A tyrosine on one strand of the target, a DUF3859 domain-containing protein from Xanthomonadales, lies where the heavy chain (HC) and light chain (LC) of the starting antibody Fv meet. All structures and binding effects described here are inferred by computation, and none is measured.

Target sequence: MSSIPLAAIKWHDLPASDIRIAETGISLVIAPYNEASCSYEPRVLRITNAQTISFNMTGTVSAKDLSSMEISTFTYSTAPSGRITGTIGLLPGQAGFWELSFSDAQWELTDA

Starting Fv: VH: EVQLLESGGDLIQPGGSLRLSCAASGVPISKYKMSWVRQAPGKGLEWVSIIRSDGDIHYADSVKGRFTISRDNSKNTLYLQMHSLRAEDTAVYYCARVFYGFLMYVWGKGTTVTVSS VL: DIVMTQSPSFLSASVGDRVTITCRASQGISNFLAWYQQKPGKAPKLLIQAASTLQSGVPSRFSGSGSGTEFTLTISSLQPEDFATYYCQQQIAPPATFGQGTKVEIK

Modelled complex:
Amino acid sequence: MSSIPLAAIKWHDLPASDIRIAETGISLVIAPYNEASCSYEPRVLRITNAQTISFNMTGTVSAKDLSSMEISTFTYSTAPSGRITGTIGLLPGQAGFWELSFSDAQWELTDA
Amino acid sequence: EVQLLESGGDLIQPGGSLRLSCAASGVPISKYKMSWVRQAPGKGLEWVSIIRSDGDIHYADSVKGRFTISRDNSKNTLYLQMHSLRAEDTAVYYCARVFYGFLMYVWGKGTTVTVSS
Amino acid sequence: DIVMTQSPSFLSASVGDRVTITCRASQGISNFLAWYQQKPGKAPKLLIQAASTLQSGVPSRFSGSGSGTEFTLTISSLQPEDFATYYCQQQIAPPATFGQGTKVEIK
């Protein structure tokens, strides 16, 4: 399956869920809004084989927040190889802020 | 803890204008989507307007052109400016912090607007 | 606009009863469905988001299920504090639309 381009997504205010962090990489389900269908369309974003991964959390994030967070921002740069370096800002339901940073990573964005 | 407190509801004649305020505490509203939802006496809930964290704004058709949503981030306050008020605008007006799509995650206490001749 | 239709509009029940309220969307909304509880004179309170995710502090007797177009709120054993009006709301697209409400009263 071909990957959806990252640039095709308006990342601000996206619902995010099913956030997983493991030795194989980072994955999360996002639901970008499709204006033509008037609906959110679930996608899976995978970040793998990063040179570095780091977390920064402000405030308290509960385990339940991992099932429903919202992307504040996603800033990234793309290397000539197609690998990316970037930061995903995540908001939990109450207060707090979580940053997920990675360098020189592979990525894939596919239908959920 | 996020708390929202509305004010500015009043009795007003048709054709009049009124500005509602929603003071937020516990979180900077600049980072969140904020919405107004209203409830006419004895009736259900009706969405009125939303302002997104990037400043994008949407209105219900019933209020479009008459109501303006805005916010003042330095005062951490959301506003609803209402013009050309009609009897059908009579309602309790709630502000809400929106999350995860269009979910009304946290609600204020409400402020009552009555439009009557 | 996505029309949300609740059933029933009114329900009379006794303490201890199992109560089921249904909500139907006019088009698919995935799991983007919220349930709110409202008591007279009070603001609505979020009970369930994303069809089945129970909010902190909401008793476990409340549960939600469904996806697509059909959704259910269940109260497994009705308590005196549960007599209220319940609203569903699709959370997927503007305009945000609510069901007409279900009033649960004591029999």

Numbering runs sequentially along each chain. Antibody residues carry HC or LC, and unprefixed residues are the target's. That tyrosine, Tyr40, initially touches HC Phe102, LC Phe32 and LC Ile92. Each design is compared with the reference, the best design so far.

With LC p.Pro94Ala, predicted affinity rises. The proline in CDR-L3 rests against Tyr33, whereas alanine forms a backbone-to-backbone hydrogen bond with Cys38. Proline has no amide hydrogen and restricts the backbone, so replacing it plausibly allows this pairing. Tyr33 picks up HC Arg52, HC His58 and HC Phe102 as partners, while HC Tyr32 leaves Leu91. This design becomes the reference.

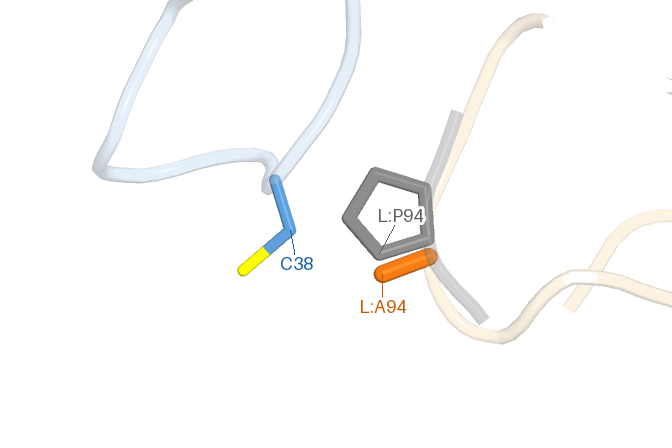
LC p.Pro94Ala near Cys38, with the old binder laid onto the new pose, the old side chain gray, the new one orange and target residues blue. Dashes in these pictures mark polar contacts in a single prediction; the text goes by what most predictions agree on, which may be fewer bonds.

LC p.Ser30Phe comes out ahead in the prediction and is carried forward. The CDR-L1 serine only grazes Pro42, but phenylalanine packs against it, and LC Phe32 joins in. An aromatic face suits a proline ring, and the added nonpolar contact probably accounts for the gain.

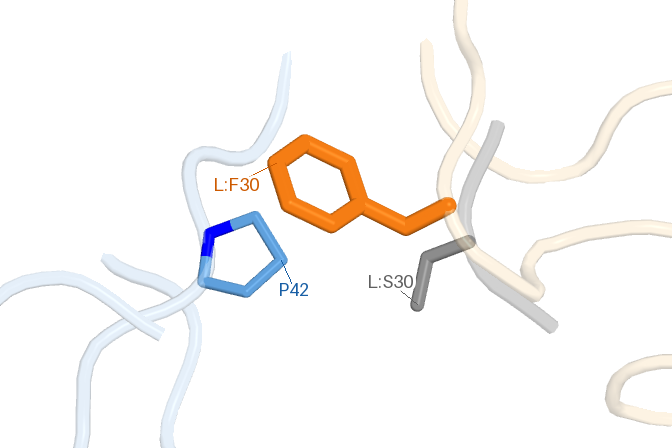
LC p.Ser30Phe beside Pro42.

Predicted affinity falls sharply with HC p.Gly101Arg. This CDR-H3 glycine sits just within reach of Pro15, Tyr40 and Glu70, and with arginine the antibody has no reliable placement on the target. A long side chain may simply not fit, even with an acidic partner nearby.

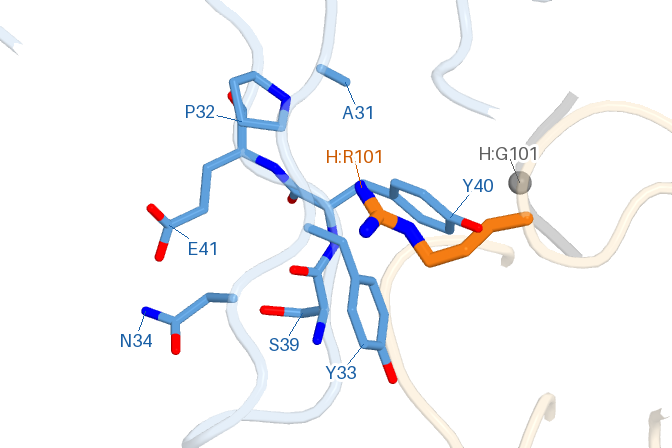
HC p.Gly101Arg laid onto the earlier design's pose, among target residues including Tyr33, Ser39 and Tyr40.

HC p.Arg52Ile leaves predicted affinity about level, so the reference stays. The CDR-H2 arginine hydrogen-bonds to Tyr40, while isoleucine makes no lasting contact, and HC Lys33 and HC Ser53 each lose an interaction with Asp13. The arginine's bond therefore seems dispensable.

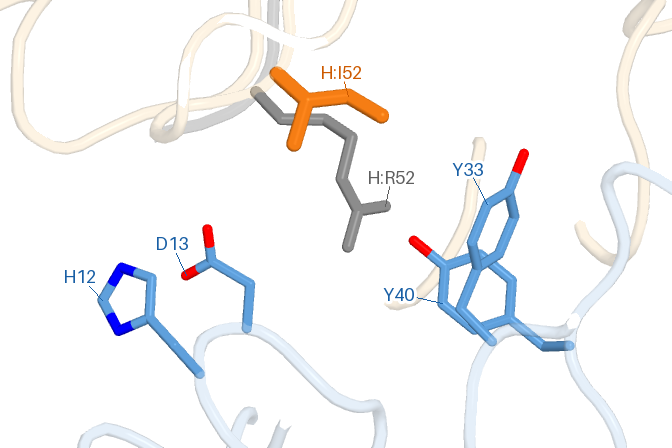
HC p.Arg52Ile with His12, Asp13, Tyr33 and Tyr40.

LC p.Phe30Arg comes out far behind in the prediction. Arginine still lies against Pro42, but LC Ile92 loses its packing on Tyr40. A flexible, charged chain is probably a poor stand-in for a flat ring here, though the contacts only partly explain so large a drop.

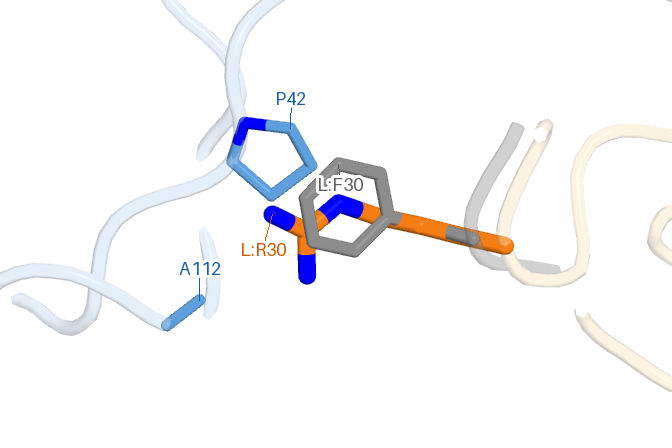
LC p.Phe30Arg near Pro42 and Ala112.

The prediction hardly moves for LC p.Gln91Glu, which is not kept. Both residues only brush Tyr40 from CDR-L3, so the new charge has no evident partner. HC Tyr105 loses its hydrogen bond to Gln94 without apparent cost.

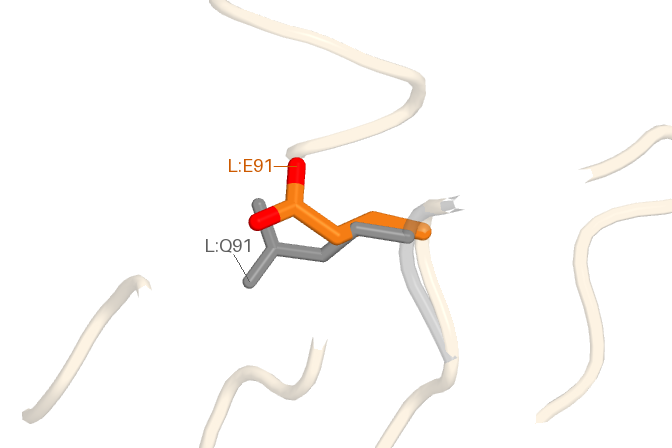
LC p.Gln91Glu, with no target residue close enough to draw.

For HC p.Ser53Arg, predicted affinity is essentially unchanged. The CDR-H2 serine hydrogen-bonds to His12 and Asp13. Arginine keeps a bond to His12, leans on both residues and forms a salt bridge with Asp13. Pairing charges means stripping water from them, which may cancel the benefit. Serine stays.

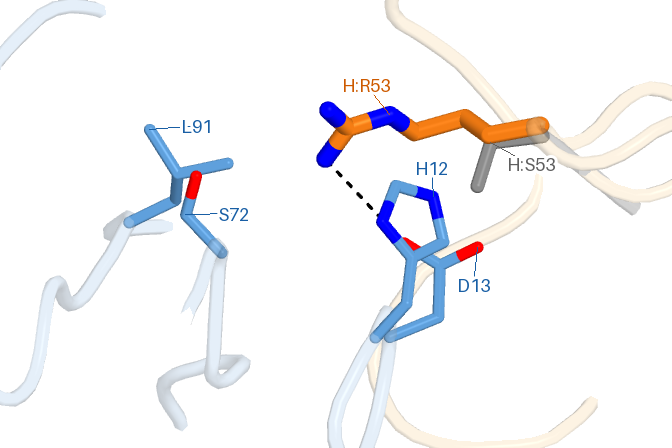
HC p.Ser53Arg with His12, Asp13, Ser72 and Leu91.

HC p.Gly101Leu brings a steep fall in predicted affinity. As with arginine, the glycine's light contacts give way to a complex that cannot be modelled with confidence. Leucine is uncharged, so the shared problem is more likely bulk, or a loop shape that only glycine adopts easily.

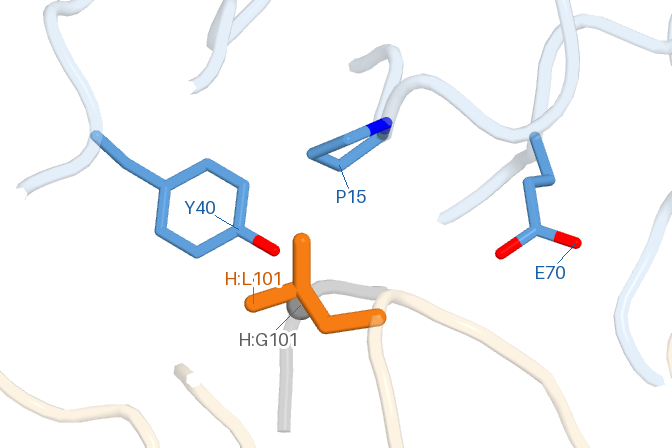
HC p.Gly101Leu with Pro15, Tyr40 and Glu70.

HC p.Tyr105Gly ends up behind in the prediction. The CDR-H3 tyrosine covers Gly93 and hydrogen-bonds to Gln94. Glycine holds neither, and HC Phe99 slips off Ser68. Since the Gln94 bond disappeared harmlessly with LC p.Gln91Glu, the ring's packing or its support of the loop probably matters more.

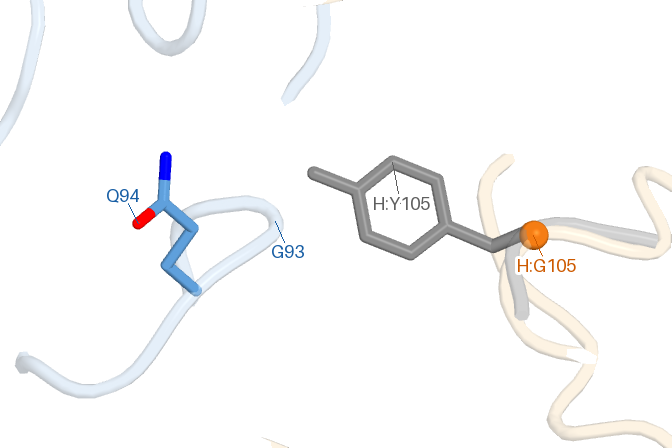
HC p.Tyr105Gly beside Gly93 and Gln94.

HC p.Ser53Ala is level with the reference in the prediction and is not adopted. Alanine gives up the serine's hydrogen bonds and scarcely reaches His12 or Asp13. With serine, arginine and alanine all faring alike, these polar contacts appear to add little net binding.

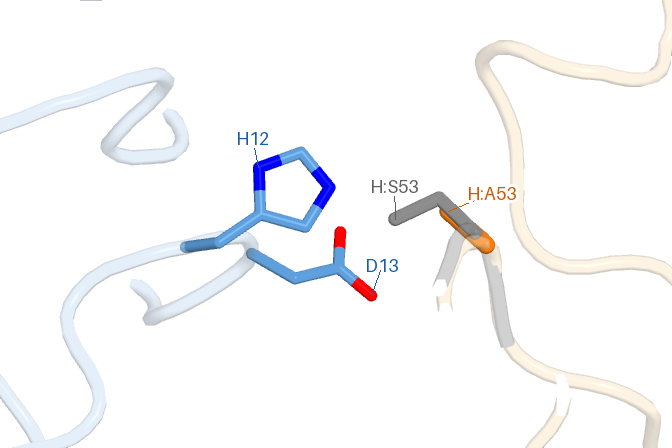
HC p.Ser53Ala beside His12 and Asp13.

Predicted affinity rises with HC p.Lys33Ile/p.Arg52Trp plus LC p.Thr53Val, and all three pass into the reference. HC Ile33, in CDR-H1, keeps the lysine's packing on Asp13 but gives up its salt bridge to Glu70. HC Trp52 hydrogen-bonds to Tyr40 as arginine did, and also lies against Asp13 and Tyr33. LC Val53, in CDR-L2, trades the threonine's bond to Ser67 for faint contact with Lys64 and Ser67. Elsewhere, HC His58 meets Cys38, HC Tyr100 reaches Ala16, and LC Phe32 leaves Pro42. The broad indole is a plausible contributor, but no substitution here is tested alone.

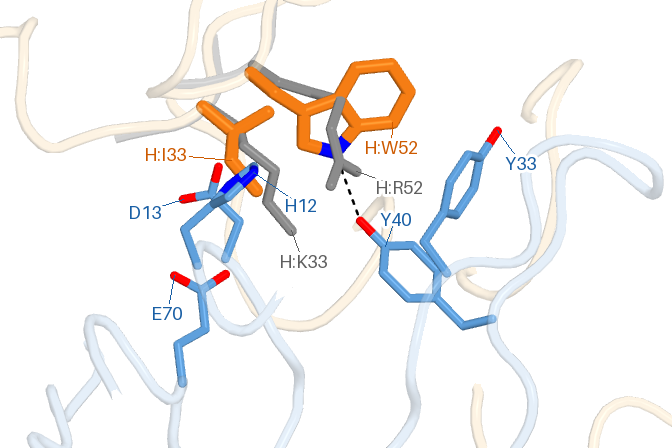
HC p.Lys33Ile/p.Arg52Trp with His12, Asp13, Tyr33, Tyr40 and Glu70.

HC p.Asp56Tyr/p.Phe99Asp/p.Phe102Leu lands far behind in the prediction. In CDR-H2, HC Tyr56 packs against Glu35 but lacks the aspartate's salt bridge to Lys10. In CDR-H3, HC Phe99 spans Ser68, Met69, Glu70, Pro92 and Gly93, whereas its replacement bonds to Gln94 and puts a negative charge near Glu70. HC Leu102 keeps Tyr40 but loses Tyr33, and several contacts with Asp13 also go. Swapping a well-packed ring for a repelled charge looks costly, though the blame cannot be divided.

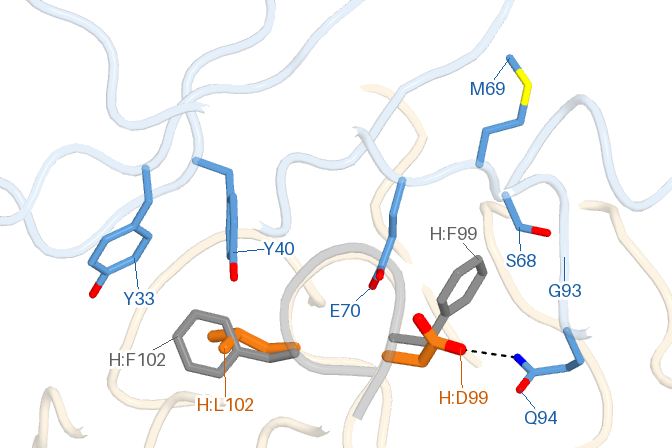
HC p.Phe99Asp/p.Phe102Leu with Tyr33, Tyr40, Ser68, Met69, Glu70, Gly93 and Gln94.

With HC p.Tyr100Met/p.Gly101Glu plus LC p.Ala93Gly, predicted affinity falls a long way. In the reference, HC Tyr100 lies along Pro15, Ala16, Ser17 and Ser68, and LC Ala93 touches Ser39. The variant yields no dependable pose, so its contacts are unknown. Replacing HC Gly101 could be enough, given the arginine and leucine results, but the other substitutions may contribute.

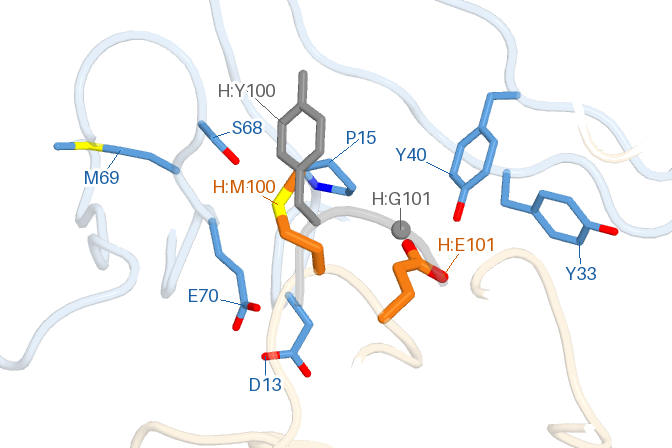
HC p.Tyr100Met/p.Gly101Glu with target residues including Pro15, Tyr40, Ser68 and Glu70.

HC p.Tyr100Phe makes no appreciable difference to the prediction, and tyrosine stays. Phenylalanine preserves the packing and the backbone hydrogen bond to Glu70, losing only the bond to Ser17. The hydroxyl thus appears optional.

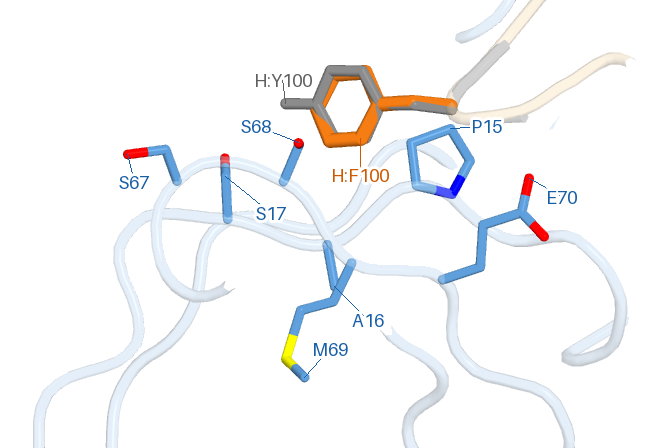
HC p.Tyr100Phe with target residues including Pro15, Ser17, Ser68 and Glu70.

LC p.Gln91Ala comes out ahead in the prediction and becomes the reference. Alanine, like glutamine, is at most in glancing contact with Tyr40, and HC Tyr100 loses its touch on Ala16, so the contacts do not explain the gain. As the similarly sized glutamate changed little, a smaller residue may let the neighbouring loops settle better.

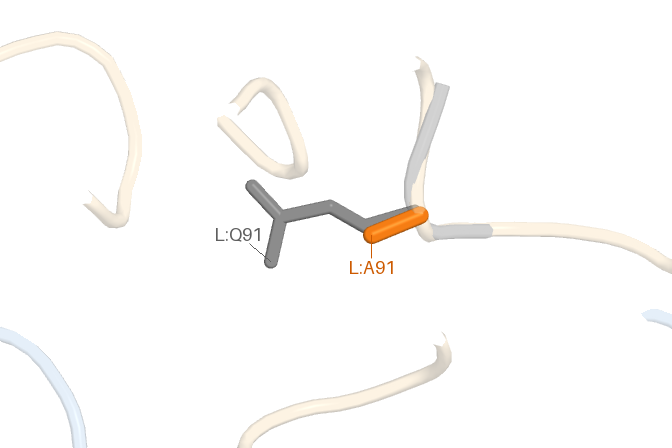
LC p.Gln91Ala, with no target residue near enough to be shown.

Predicted affinity holds steady with HC p.Asp56Asn, which is not kept. Aspartate forms a salt bridge with Lys10 but sits near the like-charged Glu35. Asparagine drops both interactions and hydrogen-bonds to Glu35, so the loss and the relief may offset each other.

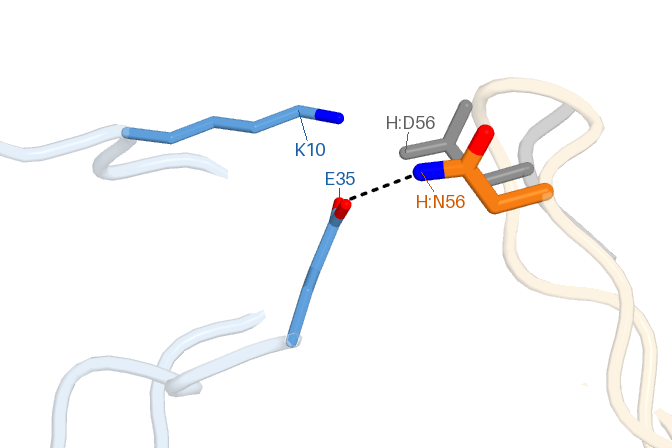
HC p.Asp56Asn with Lys10 and Glu35.

The best design overall carries HC p.Lys33Ile/p.Arg52Trp and LC p.Ser30Phe/p.Thr53Val/p.Gln91Ala/p.Pro94Ala. It comes out far ahead of the start in predicted affinity, and its interface is modelled with confidence.

Final Fv: VH: EVQLLESGGDLIQPGGSLRLSCAASGVPISKYIMSWVRQAPGKGLEWVSIIWSDGDIHYADSVKGRFTISRDNSKNTLYLQMHSLRAEDTAVYYCARVFYGFLMYVWGKGTTVTVSS VL: DIVMTQSPSFLSASVGDRVTITCRASQGIFNFLAWYQQKPGKAPKLLIQAASVLQSGVPSRFSGSGSGTEFTLTISSLQPEDFATYYCQQAIAAPATFGQGTKVEIK

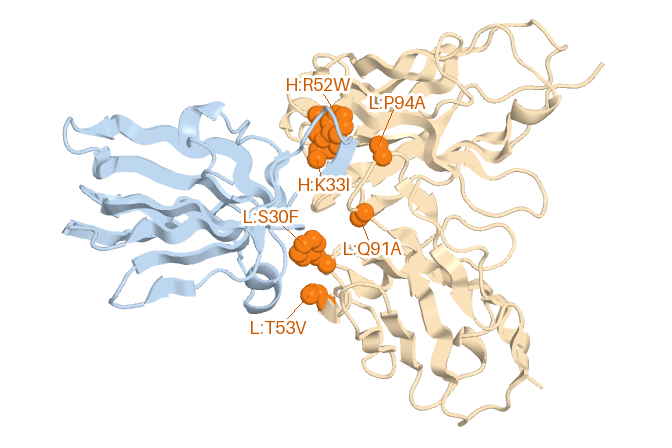
The whole final complex, with the target pale blue, the binder pale orange and side chains that differ from the start as orange spheres.

On this target, the predictions favor aromatic packing and backbone pairing. HC Phe99 covers Ser68 to Glu70 along with Pro92 and Gly93, tyrosine or phenylalanine at HC 100 covers Pro15, and HC Trp52 and HC Phe102 engage Tyr33 and Tyr40. Support from single substitutions is clearest for phenylalanine at LC 30 against Pro42 and tyrosine at HC 105 against Gly93. In CDR-L3, the predictions favor alanine at LC 91 and at LC 94, where the backbone pairs with Cys38. HC Ile33, HC Trp52 and LC Val53 are supported only as a set, while HC 53 and HC 56 tolerate some change in polarity.

Above all, the predictions favor keeping glycine at HC 101. They also argue against arginine at LC 30, removing the ring at HC 105 and, less certainly, placing an acid at HC 99 beside Glu70.